Client: The target is the sugar-non-specific nuclease inhibitor NuiA-like protein from Adhaeribacter; the sequence may be one domain of it.
Target sequence: MAEVNAPAVDIFMKNLQERCEGLFYLSESEYPLEPIILEVSDTAAVTNADVLKLAGQPEDAPVEVVDLPYFLRNQTADVPDPDEFIQTMVQRFRDLQAFLLAQLQEVKVYRIGRREIQVYALGKLNQSQLAGFKTTSVET
Starting nanobody, numbered sequentially along the chain: EVQLVESGGGLVQAGGSLRLSCAASGSISGIAIMGWYRQAPGKQRVVVASILVRGRTRYSNSVKGRFTISRDNAKNTVYLQMNSLKPEDTAVYYCWLLDVGANGYWGQGTQVTVSS

Structure prediction before any mutation:
């Protein structure tokens, strides 16, 4: 019998996909934001090693964890006299940040590796699922 | 700290061309957006052109087809090629950048004067 939470998860993920569509994270490159959901045994017990395994990354890859507002600070910053494209981009990132912080608990941004940093912005959706987005940050 | 140094301004006759340069110096943690702005006497400072890290460009309607923004990431330098100049382009031109750490910086400006 379908769980009551399954429709709520589907609605959340559909909303997240719409919010990520066409957004790119600006680093020394531009990579799209890809919505993700990860299954875990218990979201209260997730470690960095668990995230590395779920992301298919080497067990010994370096990991840095930052909060979401810090990660998105250059995407949400004010731009003087922005054109419509830049104004829309900044507002969409501000809205996405607010959405994730409102809908998820304990949002963390896992920055994995060096140079081509694999980024997983993840929060607790429920007791068995982490959700958010992934992208890549190029930092040479 | 980061300093932006503009160059290439001056006096030019209508129909002429100028090329502005803006070099960023100091400790730079990567550049997300660079842009050129201008301020005519008695008017507010407005965007002329901007360029993102992968070279995606934006132009104000008044300069489309006449101005070209470009960047040299290795030199942390942005350029504005200004062709078919008109007296209405007369202004102080400012370079602006946003680094990947969300710090914004302005240059001190360079005067462009287009005579009829």
Every structure here is a model, and each verdict of better or worse rests on computed interface scores, not on measured affinity.

Client: The first round makes one substitution in the nanobody's second binding loop, CDR2: Arg56 to Lys. In the parent sequence, Arg56 forms a salt bridge with the target's Glu30. How does Arg56 to Lys look for predicted binding?

Consultant: Unremarkable, with predicted binding about unchanged, so the parent sequence keeps Arg56. Lys56 makes no steady contact with the target. Losing the salt bridge costs little in the prediction, which suggests that this exposed charge pair contributes little.

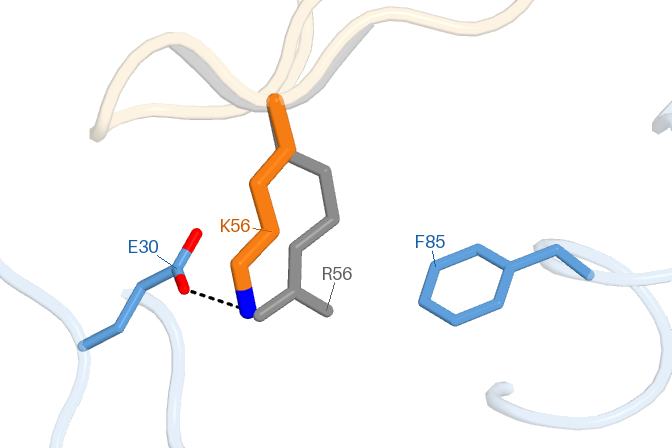
Arg56 to Lys beside the target's Glu30 and Phe85, with the old side chain in gray, the new one in orange and the target in blue. Only one of the repeated predictions is pictured each time, with dashes for its possible hydrogen bonds; a bond that most other predictions lack is treated as absent in the text.

Client: Next come two substitutions together, Leu52 to Val in CDR2 and Trp96 to Phe in CDR3. Leu52 packs against the target's Phe85, and Trp96 against its Val79 and Pro80. Which direction does predicted binding move with the pair?

Consultant: Sharply downward, so both originals stay. The model gives no reliable placement for either new side chain. Both are smaller than what they replace, so lost greasy surface is a plausible cause, but the round can't say which substitution does the harm.

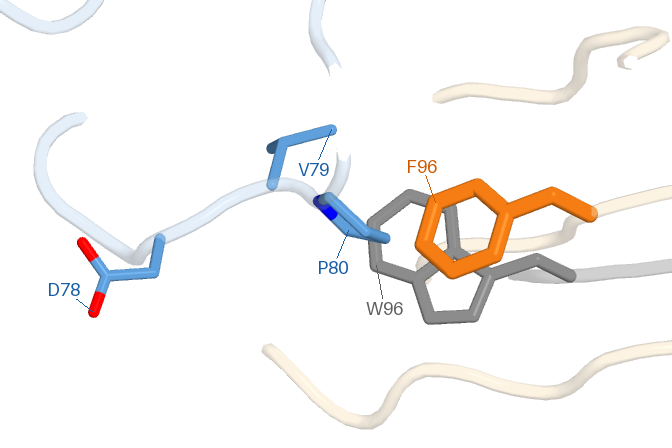
Trp96 to Phe, with the target's Asp78, Val79 and Pro80.

Client: Now Gly101 to Trp, in CDR3. Gly101 has only marginal contact with the target's Arg73. In which direction does Gly101 to Trp push predicted binding?

Consultant: Downward, and by a large margin; Gly101 remains. Trp101 can't be positioned with confidence against the target. The likely problem is size: the largest natural side chain replaces one that is a single hydrogen.

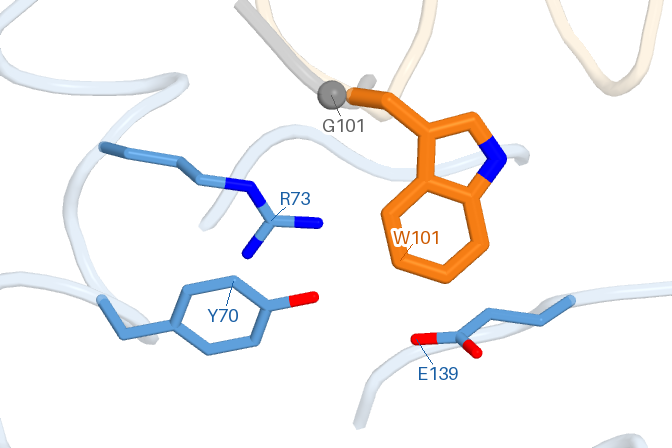
Gly101 to Trp, with the target's Tyr70, Arg73 and Glu139.

Client: This round pairs Arg58 to Ile in CDR2 with Ala102 to Asp in CDR3. Arg58 packs on the target's Asp83 and Phe85 and forms a salt bridge with Asp83, while Ala102 rests against Arg73 and Asn74. How does the pair look for predicted binding?

Consultant: Poor; predicted binding deteriorates greatly, and the parent sequence is unchanged. Neither new residue has a dependable modelled position. Ile58 can't form a salt bridge with Asp83, which may contribute, but the two substitutions aren't separated here.

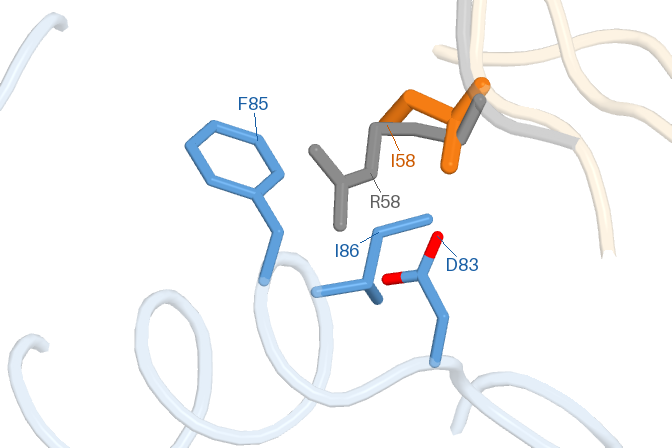
Arg58 to Ile, with the variant laid onto the earlier design's pose and the target's Asp83, Phe85 and Ile86 shown.

Client: Then take Ala102 to Asp by itself, with Arg58 kept. Ala102 still packs on the target's Arg73 and Asn74. Which direction does predicted binding move with it?

Consultant: Far downward, so Ala102 stays. The model can't place Asp102 confidently. On charge alone, Asp near the target's Arg73 might seem favorable, so the contacts don't explain this result. It does show that this substitution is predicted to be harmful without any change at position 58.

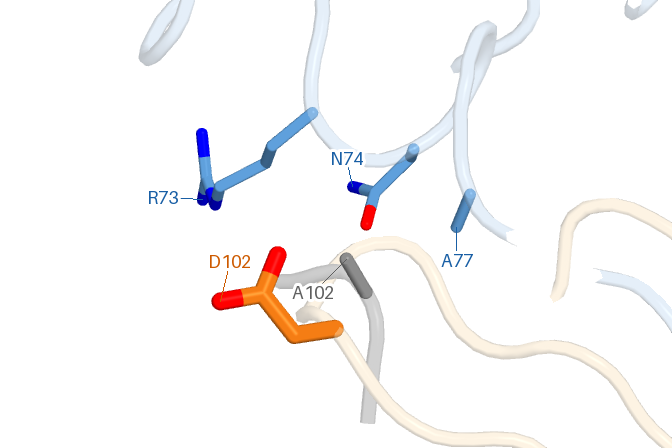
Ala102 to Asp, with the target's Arg73, Asn74 and Ala77.

Client: Back in CDR3, Trp96 to Tyr is made alone. Trp96 packs on the target's Val79 and Pro80. In which direction does Trp96 to Tyr push predicted binding?

Consultant: Downward, and clearly; the parent sequence retains Trp96. Tyr96 has no trustworthy placement. Tyr is aromatic too, but smaller and more polar than Trp, so it probably covers this greasy patch less well.

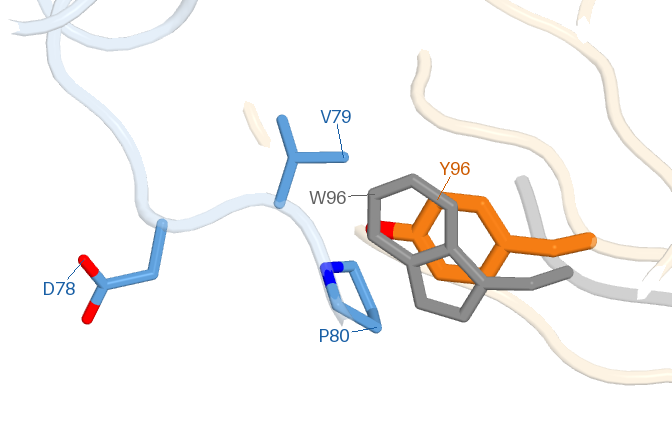
Trp96 to Tyr, with the target's Asp78, Val79 and Pro80.

Client: Two CDR2 substitutions follow, Ser50 to Asn and Leu52 to Tyr. Ser50 only grazes the target's Asp83 and Ile86; Leu52 packs on Phe85. How does this pair look for predicted binding?

Consultant: Poor; predicted binding deteriorates, and both original residues stay. Neither replacement settles into a confident position. Tyr52 brings a polar hydroxyl to a spot where Leu52 offers only greasy contact, which may suit the target's Phe85 less well. Asn50 could equally be responsible.

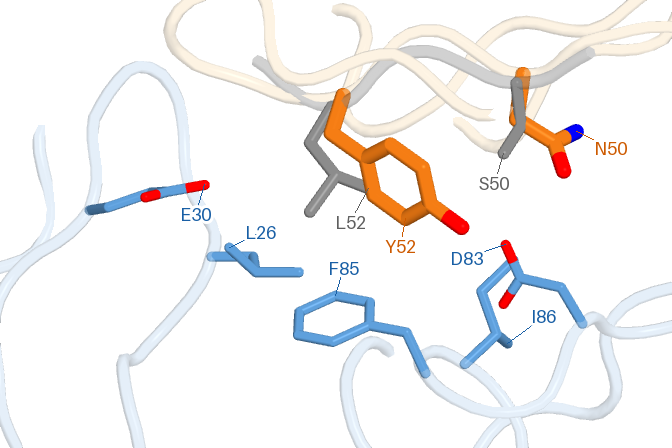
Ser50 to Asn and Leu52 to Tyr, with the target's Leu26, Glu30, Asp83, Phe85 and Ile86.

Client: In CDR1, the round tries Ile33 to His. Ile33 has a slight contact with the target's Val79. Which direction does predicted binding move with Ile33 to His?

Consultant: Downward by a large margin, so Ile33 stays. His33 can't be placed reliably. A polar ring replaces a greasy side chain near the greasy Val79, and that mismatch is a reasonable explanation, though Ile33's contact is too small to account clearly for so large a drop.

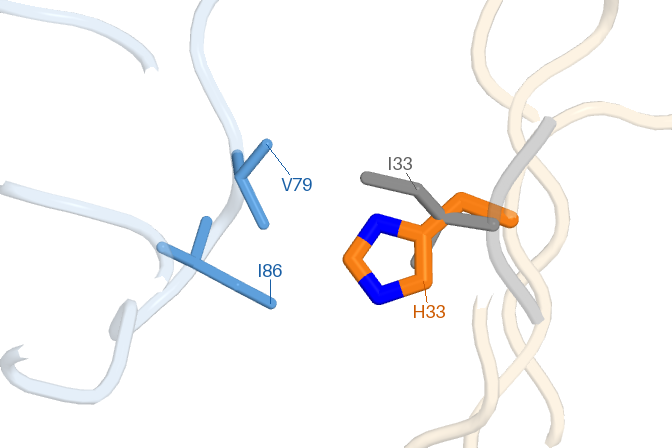
Ile33 to His, with the variant laid onto the earlier design's pose and the target's Val79 and Ile86 shown.

Client: Another CDR2 pair: Leu52 to Phe with Arg56 to Leu. Leu52 packs on the target's Phe85, and Arg56 holds its salt bridge with Glu30. In which direction does the pair push predicted binding?

Consultant: Nowhere; it stays about level, and neither substitution is carried forward. Phe52 reaches the target's Leu26, Phe85 and Ile86, and Leu56 packs on Phe85. Against that, the salt bridge disappears, as does the hydrogen bond from the nanobody's Arg54 to the target's Ser29. Greasy gains may be offsetting polar losses.

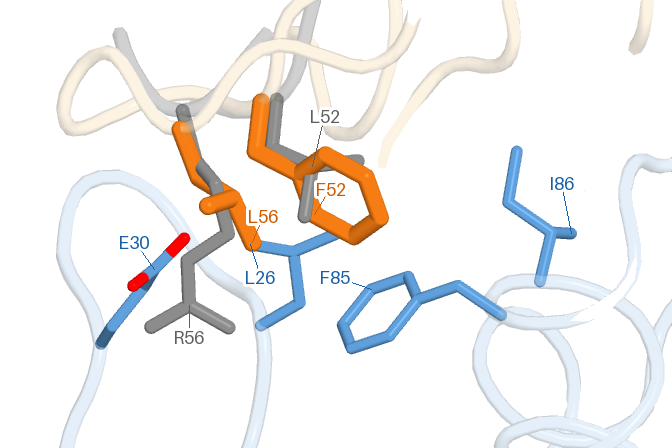
Leu52 to Phe and Arg56 to Leu, with the target's Leu26, Glu30, Phe85 and Ile86.

Client: Now Ser50 to Met in CDR2 joins Leu98 to Trp in CDR3. Ser50 lightly touches the target's Asp83 and Ile86, and Leu98 packs on Ala77. How does the pair look for predicted binding?

Consultant: Poor; predicted binding deteriorates severely, and the parent sequence stands. Both new side chains lack a confident placement. Trp98 is much bulkier than Leu and may not fit against the target's Ala77, but Met50's share is unknown.

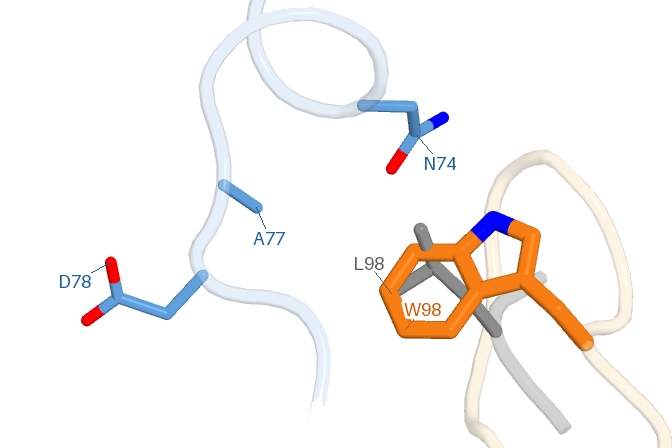
Leu98 to Trp, with the target's Asn74, Ala77 and Asp78.

Client: The next round combines Arg58 to Tyr in CDR2 with Val100 to Ile in CDR3. Arg58 packs on the target's Asp83 and Phe85 and has the salt bridge with Asp83. Val100 packs on Ser27, and its backbone hydrogen-bonds to Asn74. Which direction does predicted binding move?

Consultant: Strongly upward. Both substitutions enter the parent sequence. Tyr58 still packs on the target's Asp83, without the salt bridge. Ile100 keeps the Ser27 and Asn74 contacts and adds packing on Glu139, while the backbone of Gly101 gains a hydrogen bond to Arg73. The salt bridge between Arg56 and Glu30 is lost. Ile's slightly larger side chain may fill the site better, but the gain belongs to the pair.

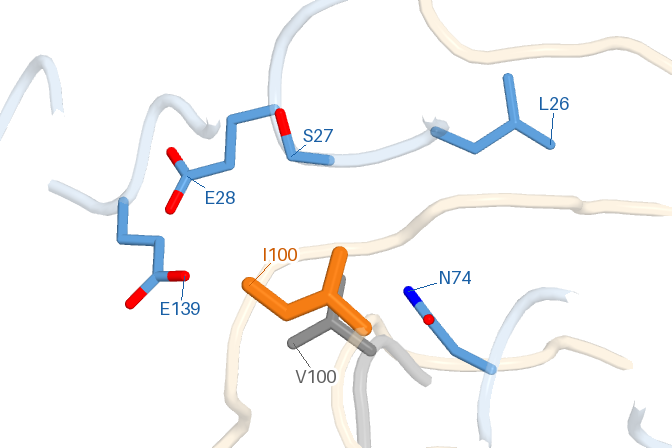
Val100 to Ile, with the target's Leu26, Ser27, Glu28, Asn74 and Glu139.

Client: From that new parent, Ser50 to Gly in CDR2 is paired with Asp99 to Glu in CDR3. Ser50 makes slight contact with the target's Asp83 and Ile86, and Asp99 with Asn74. In which direction does the pair push predicted binding?

Consultant: Downward, and heavily, so both are dropped. Neither new residue holds a steady contact, and the whole nanobody sits differently on the target. Tyr37 and Val47, in the framework, now pack on Asp83 and lose their hydrogen bonds to Pro80 and Asp81. The shifted pose may explain the drop, but not which substitution causes it.

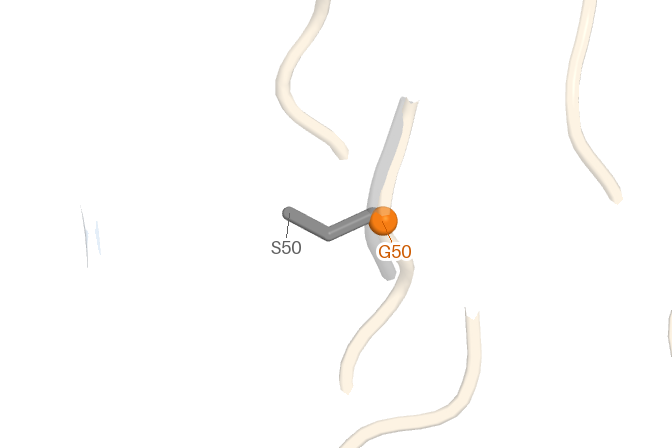
Ser50 to Gly, with the old binder laid onto the new pose and no target residue close enough to be drawn.

Client: Here Ser50 to Tyr in CDR2 comes with Gly101 to Glu in CDR3. Ser50 barely reaches the target's Asp83 and Ile86; Gly101 offers its backbone hydrogen bond to Arg73. How does this pair look for predicted binding?

Consultant: Promising: predicted binding improves, and both substitutions join the parent sequence. Tyr50 hydrogen-bonds to the target's Asp83 and packs on Asp83 and Ile86. Glu101 has only light contact with Arg73 in this model. The nanobody's Ala32 now packs on Leu26, and Leu52 on Phe24. Tyr's ring and hydroxyl plausibly suit this mixed greasy and acidic patch, though Glu101 may also contribute.

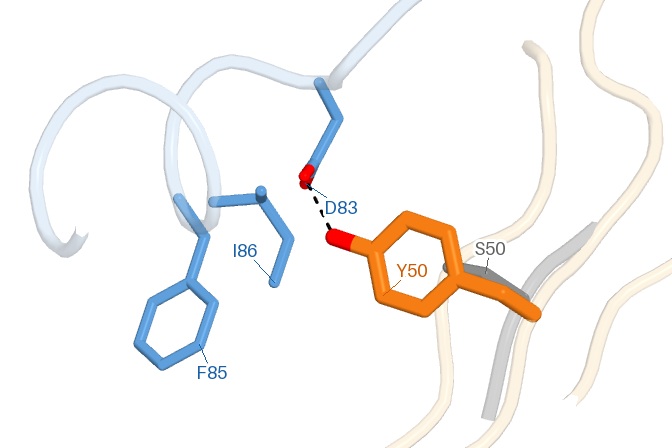
Ser50 to Tyr, with the target's Asp83, Phe85 and Ile86.

Client: In CDR1, Ala32 to Ile is made alone. Ala32 packs on the target's Leu26. Which direction does predicted binding move with Ala32 to Ile?

Consultant: Upward, clearly, and Ile32 is carried forward. It packs on the target's Leu26, Ser27 and Asn74. Leu52 loses its contact with Phe24, and Arg54 loses a backbone hydrogen bond to Glu30. A larger greasy side chain probably covers more of the surface around Leu26, outweighing those losses.

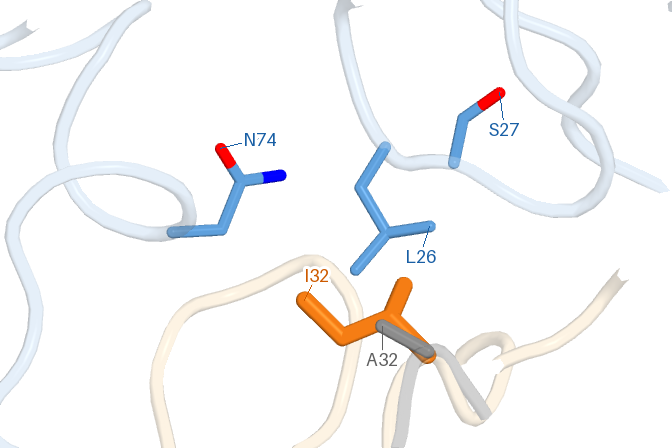
Ala32 to Ile, with the target's Leu26, Ser27 and Asn74.

Client: Two CDR2 substitutions now: Tyr50 to Phe and Arg56 to Leu. Tyr50 hydrogen-bonds to the target's Asp83 and packs on Asp83 and Ile86, while Arg56 packs on Phe85. In which direction do they push predicted binding?

Consultant: Downward, plainly; the parent sequence keeps Tyr50 and Arg56. Phe50 packs on the target's Val79, Pro82 and Ile86, and Leu56 still packs on Phe85. Phe lacks Tyr's hydroxyl, so the missing hydrogen bond to Asp83 is the likeliest reason, though the substitutions are tested together.

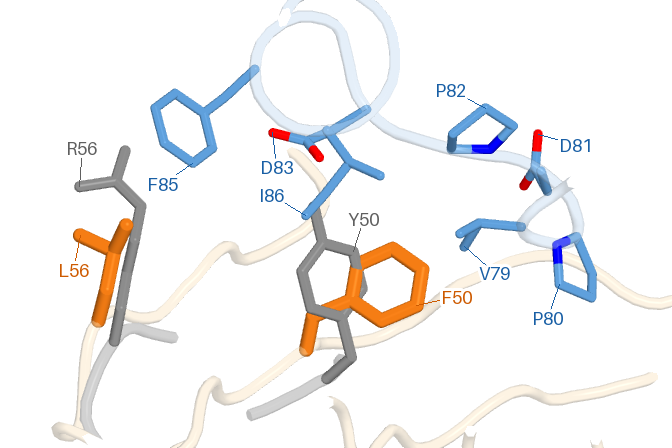
Tyr50 to Phe and Arg56 to Leu, with the target's Val79, Pro80, Asp81, Pro82, Asp83, Phe85 and Ile86.

Client: Staying in CDR2, the round makes Arg54 to His. Arg54 packs on the target's Ser29 and Glu30. How does Arg54 to His look for predicted binding?

Consultant: Unremarkable, with predicted binding about unchanged, so Arg54 stays. His54 keeps both packing contacts and hydrogen-bonds to the backbone of the target's Glu28. Nearby, Tyr50 no longer packs on Asp83 but bonds to its backbone, and Val53 leaves Glu30. These small gains and losses may cancel.

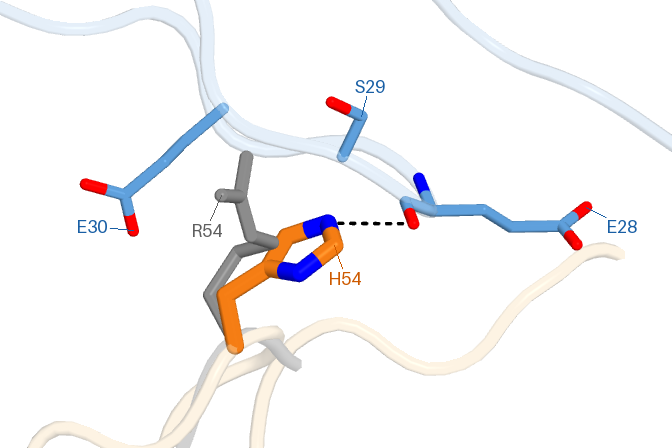
Arg54 to His, with the target's Glu28, Ser29 and Glu30.

Client: This round joins Tyr58 to Asp in CDR2 with Trp96 to Val in CDR3. Tyr58 packs on the target's Asp83, and Trp96 on Val79 and Pro80. Which direction does predicted binding move with the pair?

Consultant: Far downward, so neither is kept. Neither residue can be modelled with confidence. Asp58 would put a negative charge near the target's own Asp83, and Val96 is much smaller than Trp; either could plausibly hurt, and the round doesn't separate them.

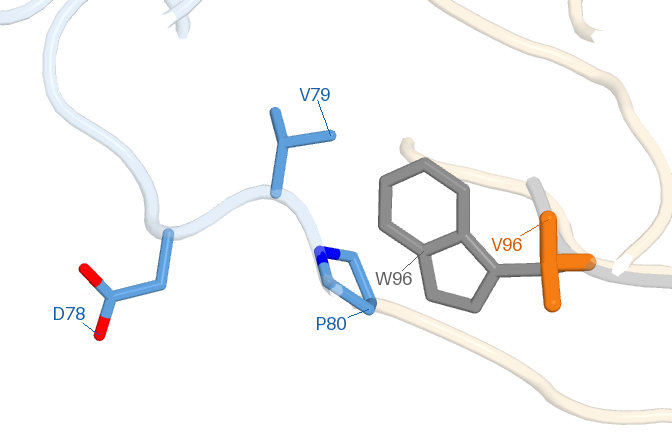
Trp96 to Val, with the variant laid onto the earlier design's pose and the target's Asp78, Val79 and Pro80 shown.

Client: Which sequence is the overall best?

Consultant: The parent sequence as it stood after Ala32 to Ile. It also carries Ser50 to Tyr, Arg58 to Tyr, Val100 to Ile and Gly101 to Glu, and its predicted binding is far better than the starting nanobody's.
Final nanobody: EVQLVESGGGLVQAGGSLRLSCAASGSISGIIIMGWYRQAPGKQRVVVAYILVRGRTYYSNSVKGRFTISRDNAKNTVYLQMNSLKPEDTAVYYCWLLDIEANGYWGQGTQVTVSS

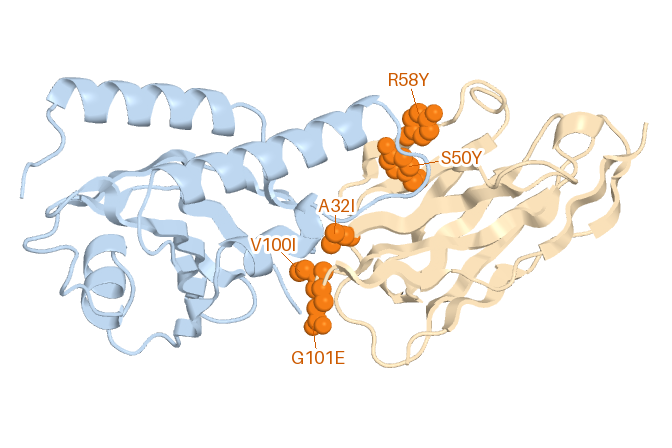
The whole final complex, with the target in pale blue, the binder in pale orange and the side chains changed from the start as orange spheres.

Client: What does this target want from a binder?

Consultant: The predictions favor a broad, greasy aromatic at position 96, against the target's Val79 and Pro80. Trp is best there: Tyr alone does worse, and Phe and Val fall in pairs. Position 50 favors Tyr, which combines packing on Ile86 with a hydrogen bond to Asp83, though its gain arrives with Glu101. Ile suits position 32 beside Leu26, and Ile33 is best left greasy.

At 58 and 100, Tyr and Ile are favored as a pair. Asp58 is a risk beside Asp83, though it is tested only with Val96. Position 102 favors small Ala over Asp, and 101 doesn't tolerate Trp. Leu98 is the safer choice over Trp, with the doubt that Met50 came along.

Positions 54 and 56 look forgiving: His54 and Lys56 each leave the prediction about level, so an extra charge pair with Glu30 is no priority. Leu52 can apparently become Phe, at least alongside Leu56. The framework residues Tyr37, Val47 and Trp106 contact Pro80 and Asp81 but are never varied, so keeping them is the cautious choice.